An arginine on the helical surface of the target, a chemotaxis protein from Caulobacteraceae, marks one end of the site, where it meets the first heavy-chain loop of an antibody Fv. Acidic residues and a methionine-rich patch lie further along.

Target sequence: MLSRSRTLLTAVSDELAEIRAQVDELSGLTSELMGYCPPEKLSGVMARIQDFDLLIQRLDGLSGLSAALGAGVPMDTALQVLTLTDQSNRLSPGATQASADKASGDLMLFD

Starting design: VH: QVQLVQSGAEVKKPGASVKVSCKAFGYTFTTYNIHWVRQAPGQGLEWVGWINPKSGETNYAQKFQGRVTMTRDTSISTAYMELSRLRSDDTAVYYCARGHKKPNKFDIWGQGTMVTVSS VL: DIQMTQSPSSVSASVGDRVTIACRASESVQYSLNWYQQRPGKAPQLLIYAALLLGSGVPSRFSGSGSGTDFTLTINSLQPEDFATYYCQQSGSYPFTFGGGTKLEIK

Backbone model:
């Protein structure tokens, strides 16, 4: 049972990495559009590039977390791979034990 | 935190080789290219090449082709640059940097490794 | 190879001043142009990428403009920590090449 859960988490990490790679390609295409768009549309294209950068960081965080948990890293240590404050806050148990009870339920796939 | 940590300074004689390491912390090593950039004392920056840590694919500036070899070990999140047949004008600080593919940017740099080539 | 020419090679300025630094590519690189800051004895740090976009954590007094062959880095209201050397770098064509640098000194 523990081995099966860790195997699933490793597979989820790999799937997230594949999704991240597809987003990376879309970001590259969007960057190329800067050379073709009218100047008045540039700010919109630039905003999309920055949206993709944020999305990639979110995917990297999730992929890294899932990989660490799949490798048996303790949860508190595994959560340290998250670099985005908002993402870390959403996935952590919170600042209190009451928040930990609600949040940690989903992350307690290990025994 | 996200960082790149490089190996220590090296002193070499002309004709020797040097291998500099660059260990990644705080991110998934295989998702970004590692670039190498050097800076001779009092001079500007010069791009040496990159390695894709996932595939092992490399791209070297023509100036270094035949003398540089870039490798990596994904199990320890470490990239390497080896420069052979050293000359005195290879004396420089060698930086590794994490590179995004497109748009390109070098957003995280190692602290640099001084390589001194003297007789 | 695409040659990158920076001007001026050095500039003296005071805290609070506005400074512009120019970078010219020998061929069009469209928007594939980055700016870096290097303090003495330190590694470079990213300021601007894709010619126009501010790097993460970079103060808004820094801005980039231009496309094609002509690019400008602007620093509004200089701070003491801005006295450093600035480099442009193109990524439109291999090999990637850097400008010669612009040293910004306290007047």
């Amino acid at each position: 049972m523990l081995s099966r859960s860790r195997t699933l988490l490793t597979a989820v990490s790999d799937e997230l990495a594949e999704i991240r790679a597809q987003v990376d390609e879309l970001s590259g295409l969007t960057s190329e559009l800067m050379g073709y768009c009218p100047p008045e549309k540039l700010s919109g294209v630039m905003a999309r590039i920055q949206d993709f950068d944020l999305l990639i960081q979110r995917l990297d965080g999730l992929s890294g977390l899932s990989a660490a948990l799949g490798a048996g890293v303790p949860m508190d240590t595994a959560l340290q791979v998250l670099t985005l404050t908002d993402q870390s806050n959403r996935l952590s148990p919170g600042a209190t034990q009451a928040s930990a009870d609600k949040a940690s339920g989903d992350l307690m796939l290990f025994d | 935190q996200v960082q790149l940590v490089q190996s220590g300074a090296e002193v070499k004689k002309p004709g020797a080789s040097v291998k500099v390491s660059c260990k990644a912390f705080g991110y998934t090593f295989t998702t970004y290219n590692i670039h190498w950039v050097r800076q001779a004392p009092g001079q500007g920056l010069e791009w040496v090449g990159w390695i894709n840590p996932k595939s092992g694919e490399t791209n070297y500036a023509q100036k270094f082709q035949g003398r540089v070899t870039m490798t990596r070990d994904t199990s320890i999140s470490t990239a390497y640059m080896e420069l052979s047949r050293l000359r005195s004008d290879d004396t420089a600080v060698y930086y590794c940097a994490r590179g995004h593919k497109k748009p390109n940017k070098f957003d995280i740099w190692g602290q640099g490794t001084m390589v001194t080539v003297s007789s | 190879d695409i040659q990158m020419t920076q001007s001026p090679s050095s500039v003296s300025a005071s805290v609070g001043d506005r400074v512009t630094i120019a970078c010219r590519a020998s061929e069009s690189v469209q928007y594939s142009l980055n700016w870096y800051q290097q303090r003495p004895g330190k590694a470079p740090q990213l300021l601007i990428y894709a010619a126009l976009l501010l790097g993460s954590g970079v103060p808004s007094r820094f801005s980039g403009s231009g496309s094609g062959t002509d690019f400008t880095l602007t620093i509004n209201s200089l701070q003491p920590e801005d006295f450093a050397t600035y480099y442009c770098q193109q990524s439109g064509s291999y090999p990637f090449t850097f400008g010669g640098g612009t040293k910004l000194e306290i007047k």

All structures and binding effects here are computed, not measured. Binder residues carry H: or L: for the heavy or light chain, target residues have no prefix, and numbering is sequential along each chain.

The first candidate is K to Y at position H:102, and the predicted effect on binding is unfavorable. In CDR-H3, the lysine rests against G28 and forms a salt bridge with E32. Tyrosine keeps G28 and adds a backbone hydrogen bond to S27, which apparently does not repay the lost charge pair in this version of the loop.

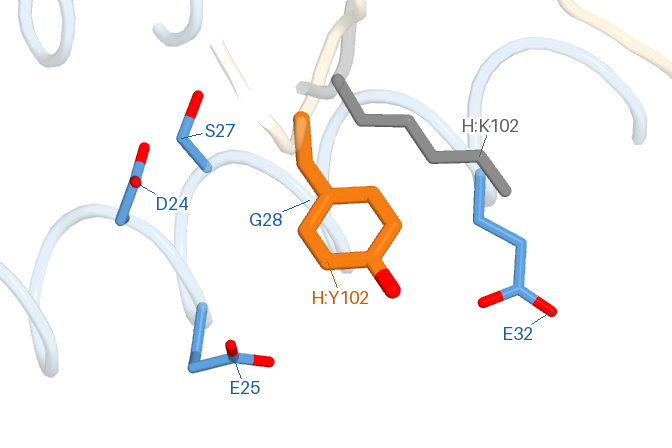
K to Y at H:102, with the old side chain gray, the new one orange, and target residues D24, E25, S27, G28 and E32 blue. Throughout, dashed lines are the polar contacts of just the one model drawn; only those that persist from model to model count as bonds in the text.

With G to H at H:26, K to D at H:102 and L to I at L:52, predicted binding is greatly reduced. H:G26 only grazes the target, whereas L:L52 lies against M34, L42 and M46. The candidate cannot be placed reliably. Aspartate near E32 may be repelled, but no replacement is isolated.

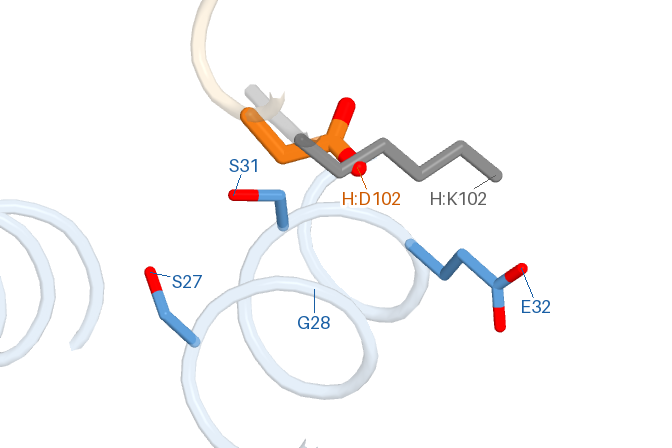
K to D at H:102, with S27, G28, S31 and E32.

Against the working design, L to V at L:53 is expected to bind far more weakly. This CDR-L2 leucine nestles against M46, I49 and Q50, and valine yields no dependable pose. The shorter side chain probably cannot reach across the patch.

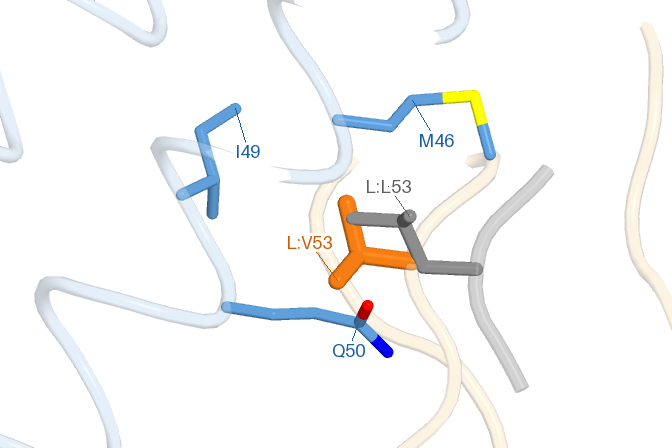
L to V at L:53, with M46, I49 and Q50.

L to I at L:53 has a roughly neutral influence on modelled binding and is not adopted. Isoleucine retains M46, I49 and Q50. Since it branches as valine does, size seems to matter more here than branching.

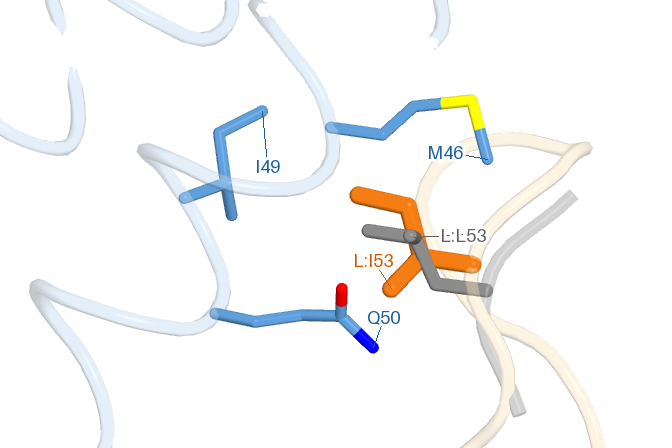
L to I at L:53, with M46, I49 and Q50.

Following Y to H at H:32, L to S at L:52 and L to H at L:53, predicted affinity falls sharply. H:Y32 hydrogen-bonds to R20 and D60, while the leucines cover the methionine-rich patch. The new pose is uncertain, but a shorter reach toward D60 and polar groups on a hydrophobic surface could both contribute.

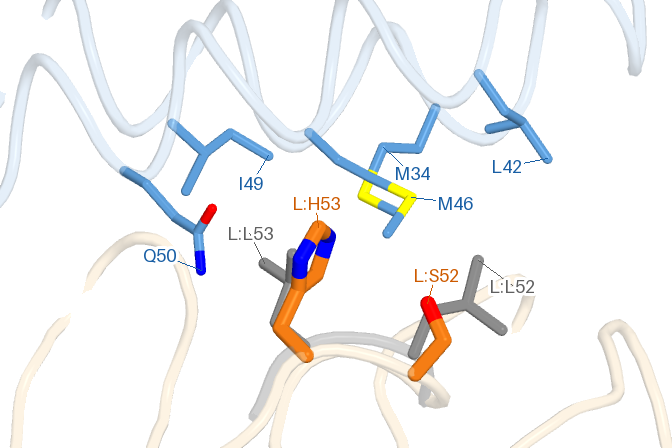
L to S at L:52 and L to H at L:53, overlaid beside M34, L42, M46, I49 and Q50.

For P to L at H:103, the computed verdict is favorable. Proline contacts S31 and I49, whereas leucine lies against S27, and neighboring H:K102 switches its salt bridge from E32 to E25. Removing the proline ring may let the loop settle better. This candidate becomes the working design.

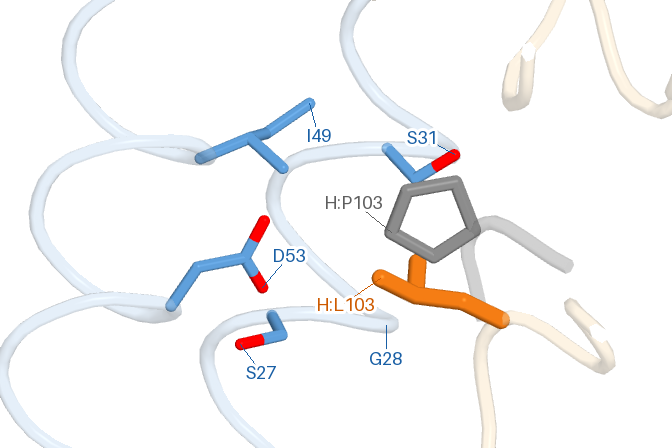
P to L at H:103, with S27, S31 and I49.

With K to I at H:102, L to I at L:53 and S to G at L:56, binding is expected to be much reduced. H:K102 touches D24 and G28 and pairs with E25, while L:S56 is peripheral. No trustworthy pose emerges. Isoleucine at L:53 is tolerated alone in the starting design, so suspicion falls on the other replacements or the combination.

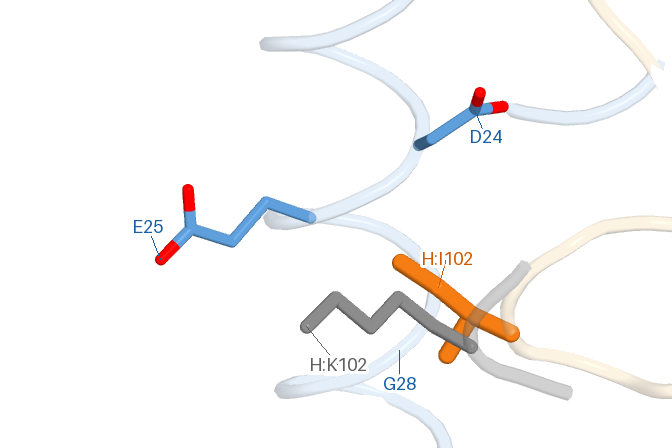
K to I at H:102, with D24, E25 and G28.

A candidate combining K to L at H:102, L to F at H:103 and Y to F at L:31 is predicted to bind tighter than the working design. H:L102 gives up the E25 salt bridge, makes a backbone hydrogen bond to D24 and rests on S27 and D53. H:F103 reaches T30, S31 and I49. In CDR-L1, L:F31 keeps M34 and L42 and trades G35 for M46.

The pose also shifts, bringing H:T28 against A17 and H:T31 against E18 and A21. Better nonpolar packing plausibly outweighs the lost charge pair, though the credit cannot be divided. All three replacements are carried forward.

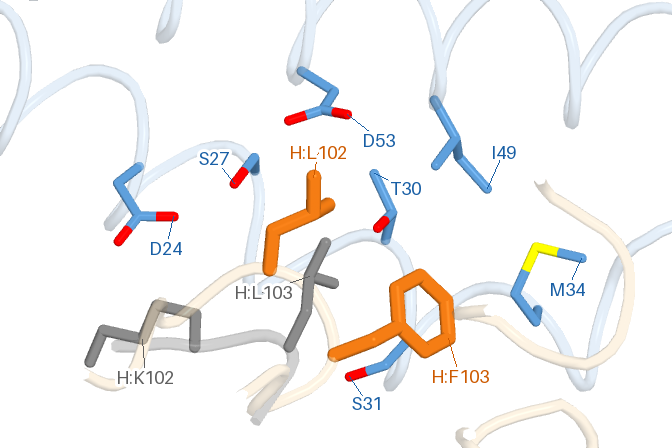
K to L at H:102 and L to F at H:103, with D24, S27, T30, S31, I49 and D53.

R to S at H:98, at the base of CDR-H3, disfavors modelled binding. Arginine only brushes D60, and serine makes no lasting contact. However, H:T31 loses E18 and H:L102 loses its bond to D24, suggesting that arginine helps position the loops.

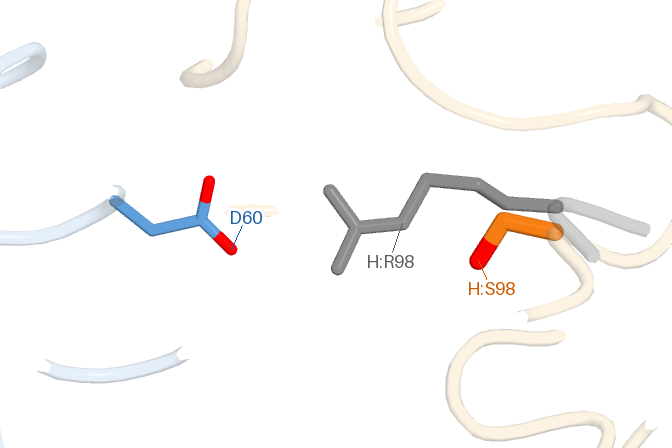
R to S at H:98, with D60.

Following S to D at L:32, predicted affinity is essentially maintained, and the working design keeps serine. Either residue merely skims S31, so the added charge probably has little to act on.

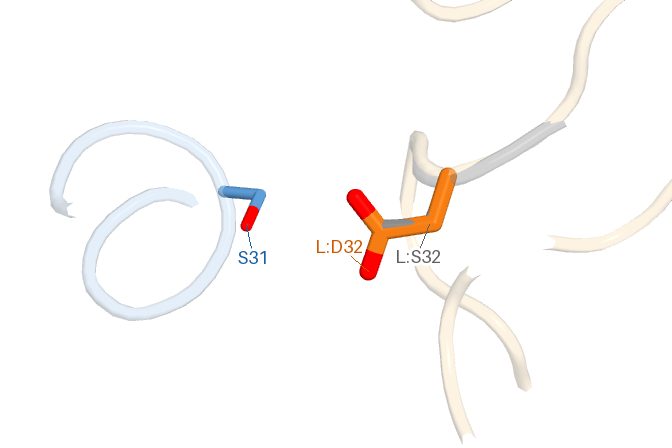
S to D at L:32, with S31.

For L to Q at H:102, K to H at H:105 and Y to L at L:49, the prediction is strongly unfavorable. The original residues all meet D53: leucine by packing, lysine by a salt bridge and tyrosine by a hydrogen bond. The candidate has no reliable placement, plausibly because this aspartate loses its partners together.

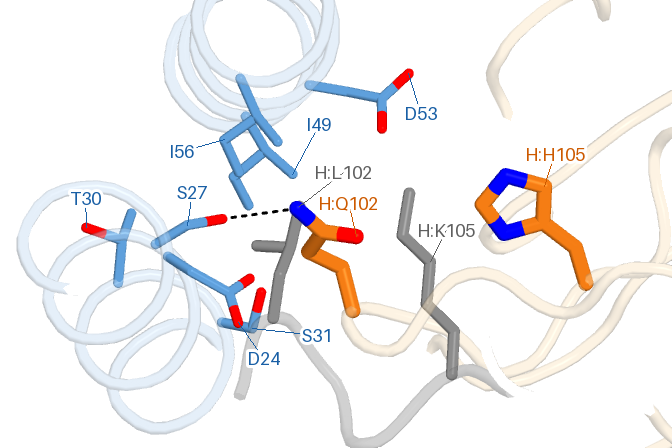
L to Q at H:102 and K to H at H:105, with D24, S27 and D53.

With F to Y at H:103, computed binding is about the same, and phenylalanine stays. Tyrosine holds S31 and I49 but not T30. The ring seems to do the work, with no net gain from the hydroxyl.

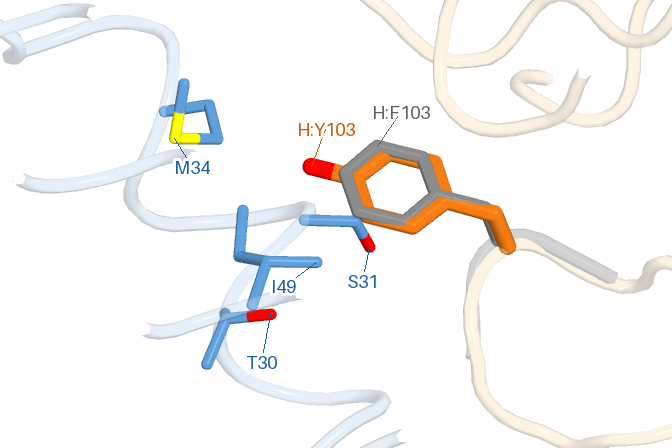
F to Y at H:103, with T30, S31, M34 and I49.

Beside the working design, a candidate with Y to Q at H:32, F to W at H:103 and S to R at L:32 is expected to bind far more weakly. It alters the partner of R20 and D60, enlarges the ring against I49 and puts a long cation near S31. Crowding is possible, but without a credible pose the cause remains open.

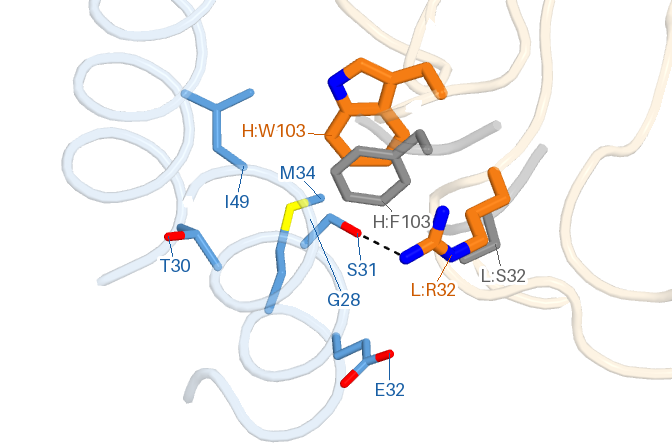
F to W at H:103 and S to R at L:32, with T30, S31, E32, M34 and I49.

Y to N at L:49, a framework position, is predicted to disfavor binding. Tyrosine both touches and hydrogen-bonds to D53, while asparagine, presumably too short, holds no stable contact. H:F103 also loses T30, and L:F31 loses M46.

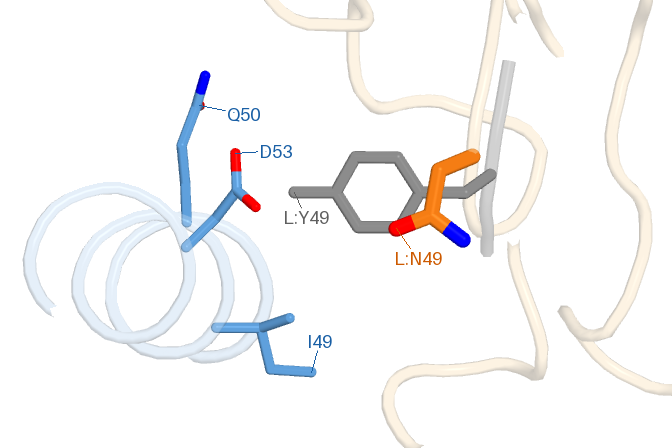
Y to N at L:49, with target residues I49, Q50 and D53.

After Y to Q at H:32, R to Y at H:98 and L to F at L:52, modelled affinity decreases steeply. H:Q32 keeps R20 but loses D60, H:Y98 bonds to R20, and L:F52 stays on M46. H:T31 now leans on R20 but loses its hydrogen bond there, along with E18 and A21. New contacts from H:T28 to S63 and H:H100 to I56 do not compensate. The rearrangement around R20 may be responsible.

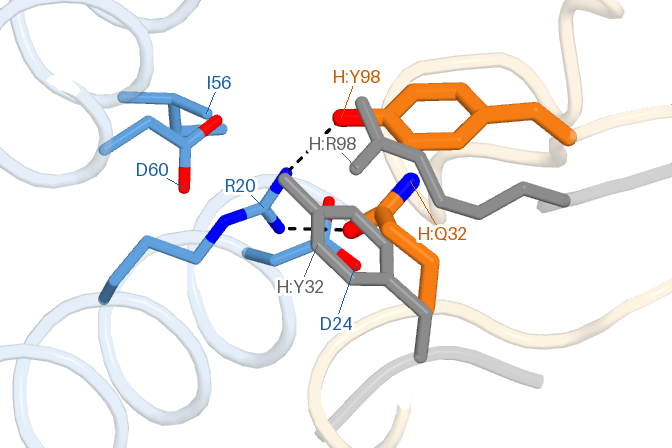
Y to Q at H:32 and R to Y at H:98, with R20, D24, I56 and D60.

For T to V at H:31, R to K at H:98 and L to I at H:102, the computed call is strongly unfavorable. Valine, lacking a hydroxyl, touches A17 and R20 without threonine's hydrogen bonds. H:K98 has no persistent contact, and H:I102 leaves D24, S27 and D53 for I49. Hydrogen bonds from the H:K101 backbone to D24 and from L:S56 to Q57 also vanish, so the damage appears widely spread.

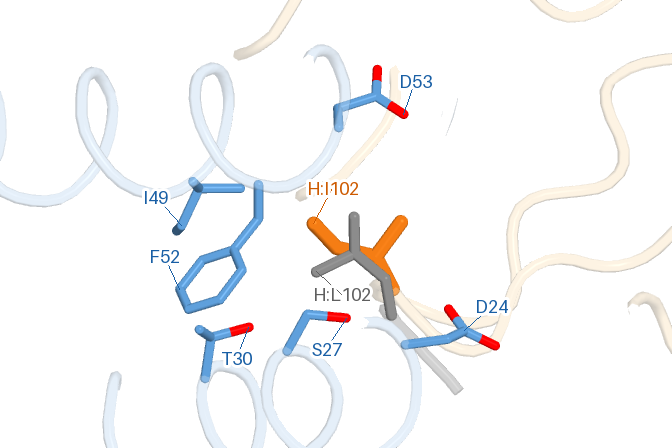
L to I at H:102, with D24, S27, I49 and D53.

The best design overall differs from the start by K to L at H:102, P to F at H:103 and Y to F at L:31. It is predicted to bind far better than the start, with moderate confidence in the interface.

Final design: VH: QVQLVQSGAEVKKPGASVKVSCKAFGYTFTTYNIHWVRQAPGQGLEWVGWINPKSGETNYAQKFQGRVTMTRDTSISTAYMELSRLRSDDTAVYYCARGHKLFNKFDIWGQGTMVTVSS VL: DIQMTQSPSSVSASVGDRVTIACRASESVQFSLNWYQQRPGKAPQLLIYAALLLGSGVPSRFSGSGSGTDFTLTINSLQPEDFATYYCQQSGSYPFTFGGGTKLEIK

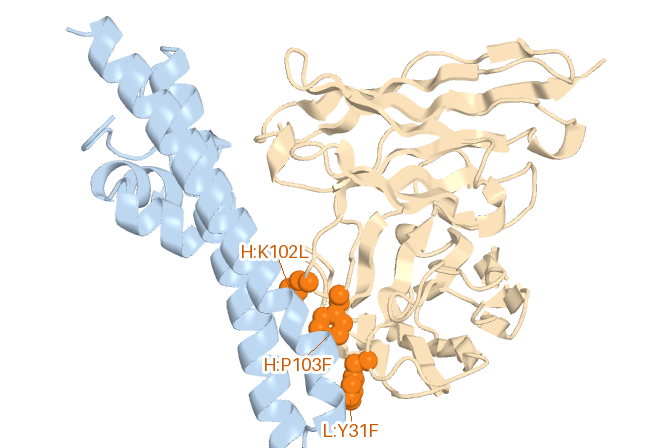
The final complex, with the target pale blue, the binder pale orange and side chains that differ from the start as orange spheres.

The predictions favor polar anchors combined with well-fitted nonpolar packing. Around R20 and D60, they favor the hydroxyl-bearing H:T31 and H:Y32, with H:R98 as likely support. At D53, they favor tyrosine at L:49 and a positive charge at H:105, although only the tyrosine is tested alone. In CDR-H3, they favor leucine at H:102 together with phenylalanine or tyrosine at H:103. The patch around M46 suits hydrophobic L:F31 and L:L52, with leucine or isoleucine at L:53.

The clearest changes to avoid are shorter side chains at L:53, L:49 and H:98. On the less direct evidence of combined replacements, the predictions also discourage polar residues on the methionine-rich patch and disruption of the hydrogen bonds to R20, D24 and D60.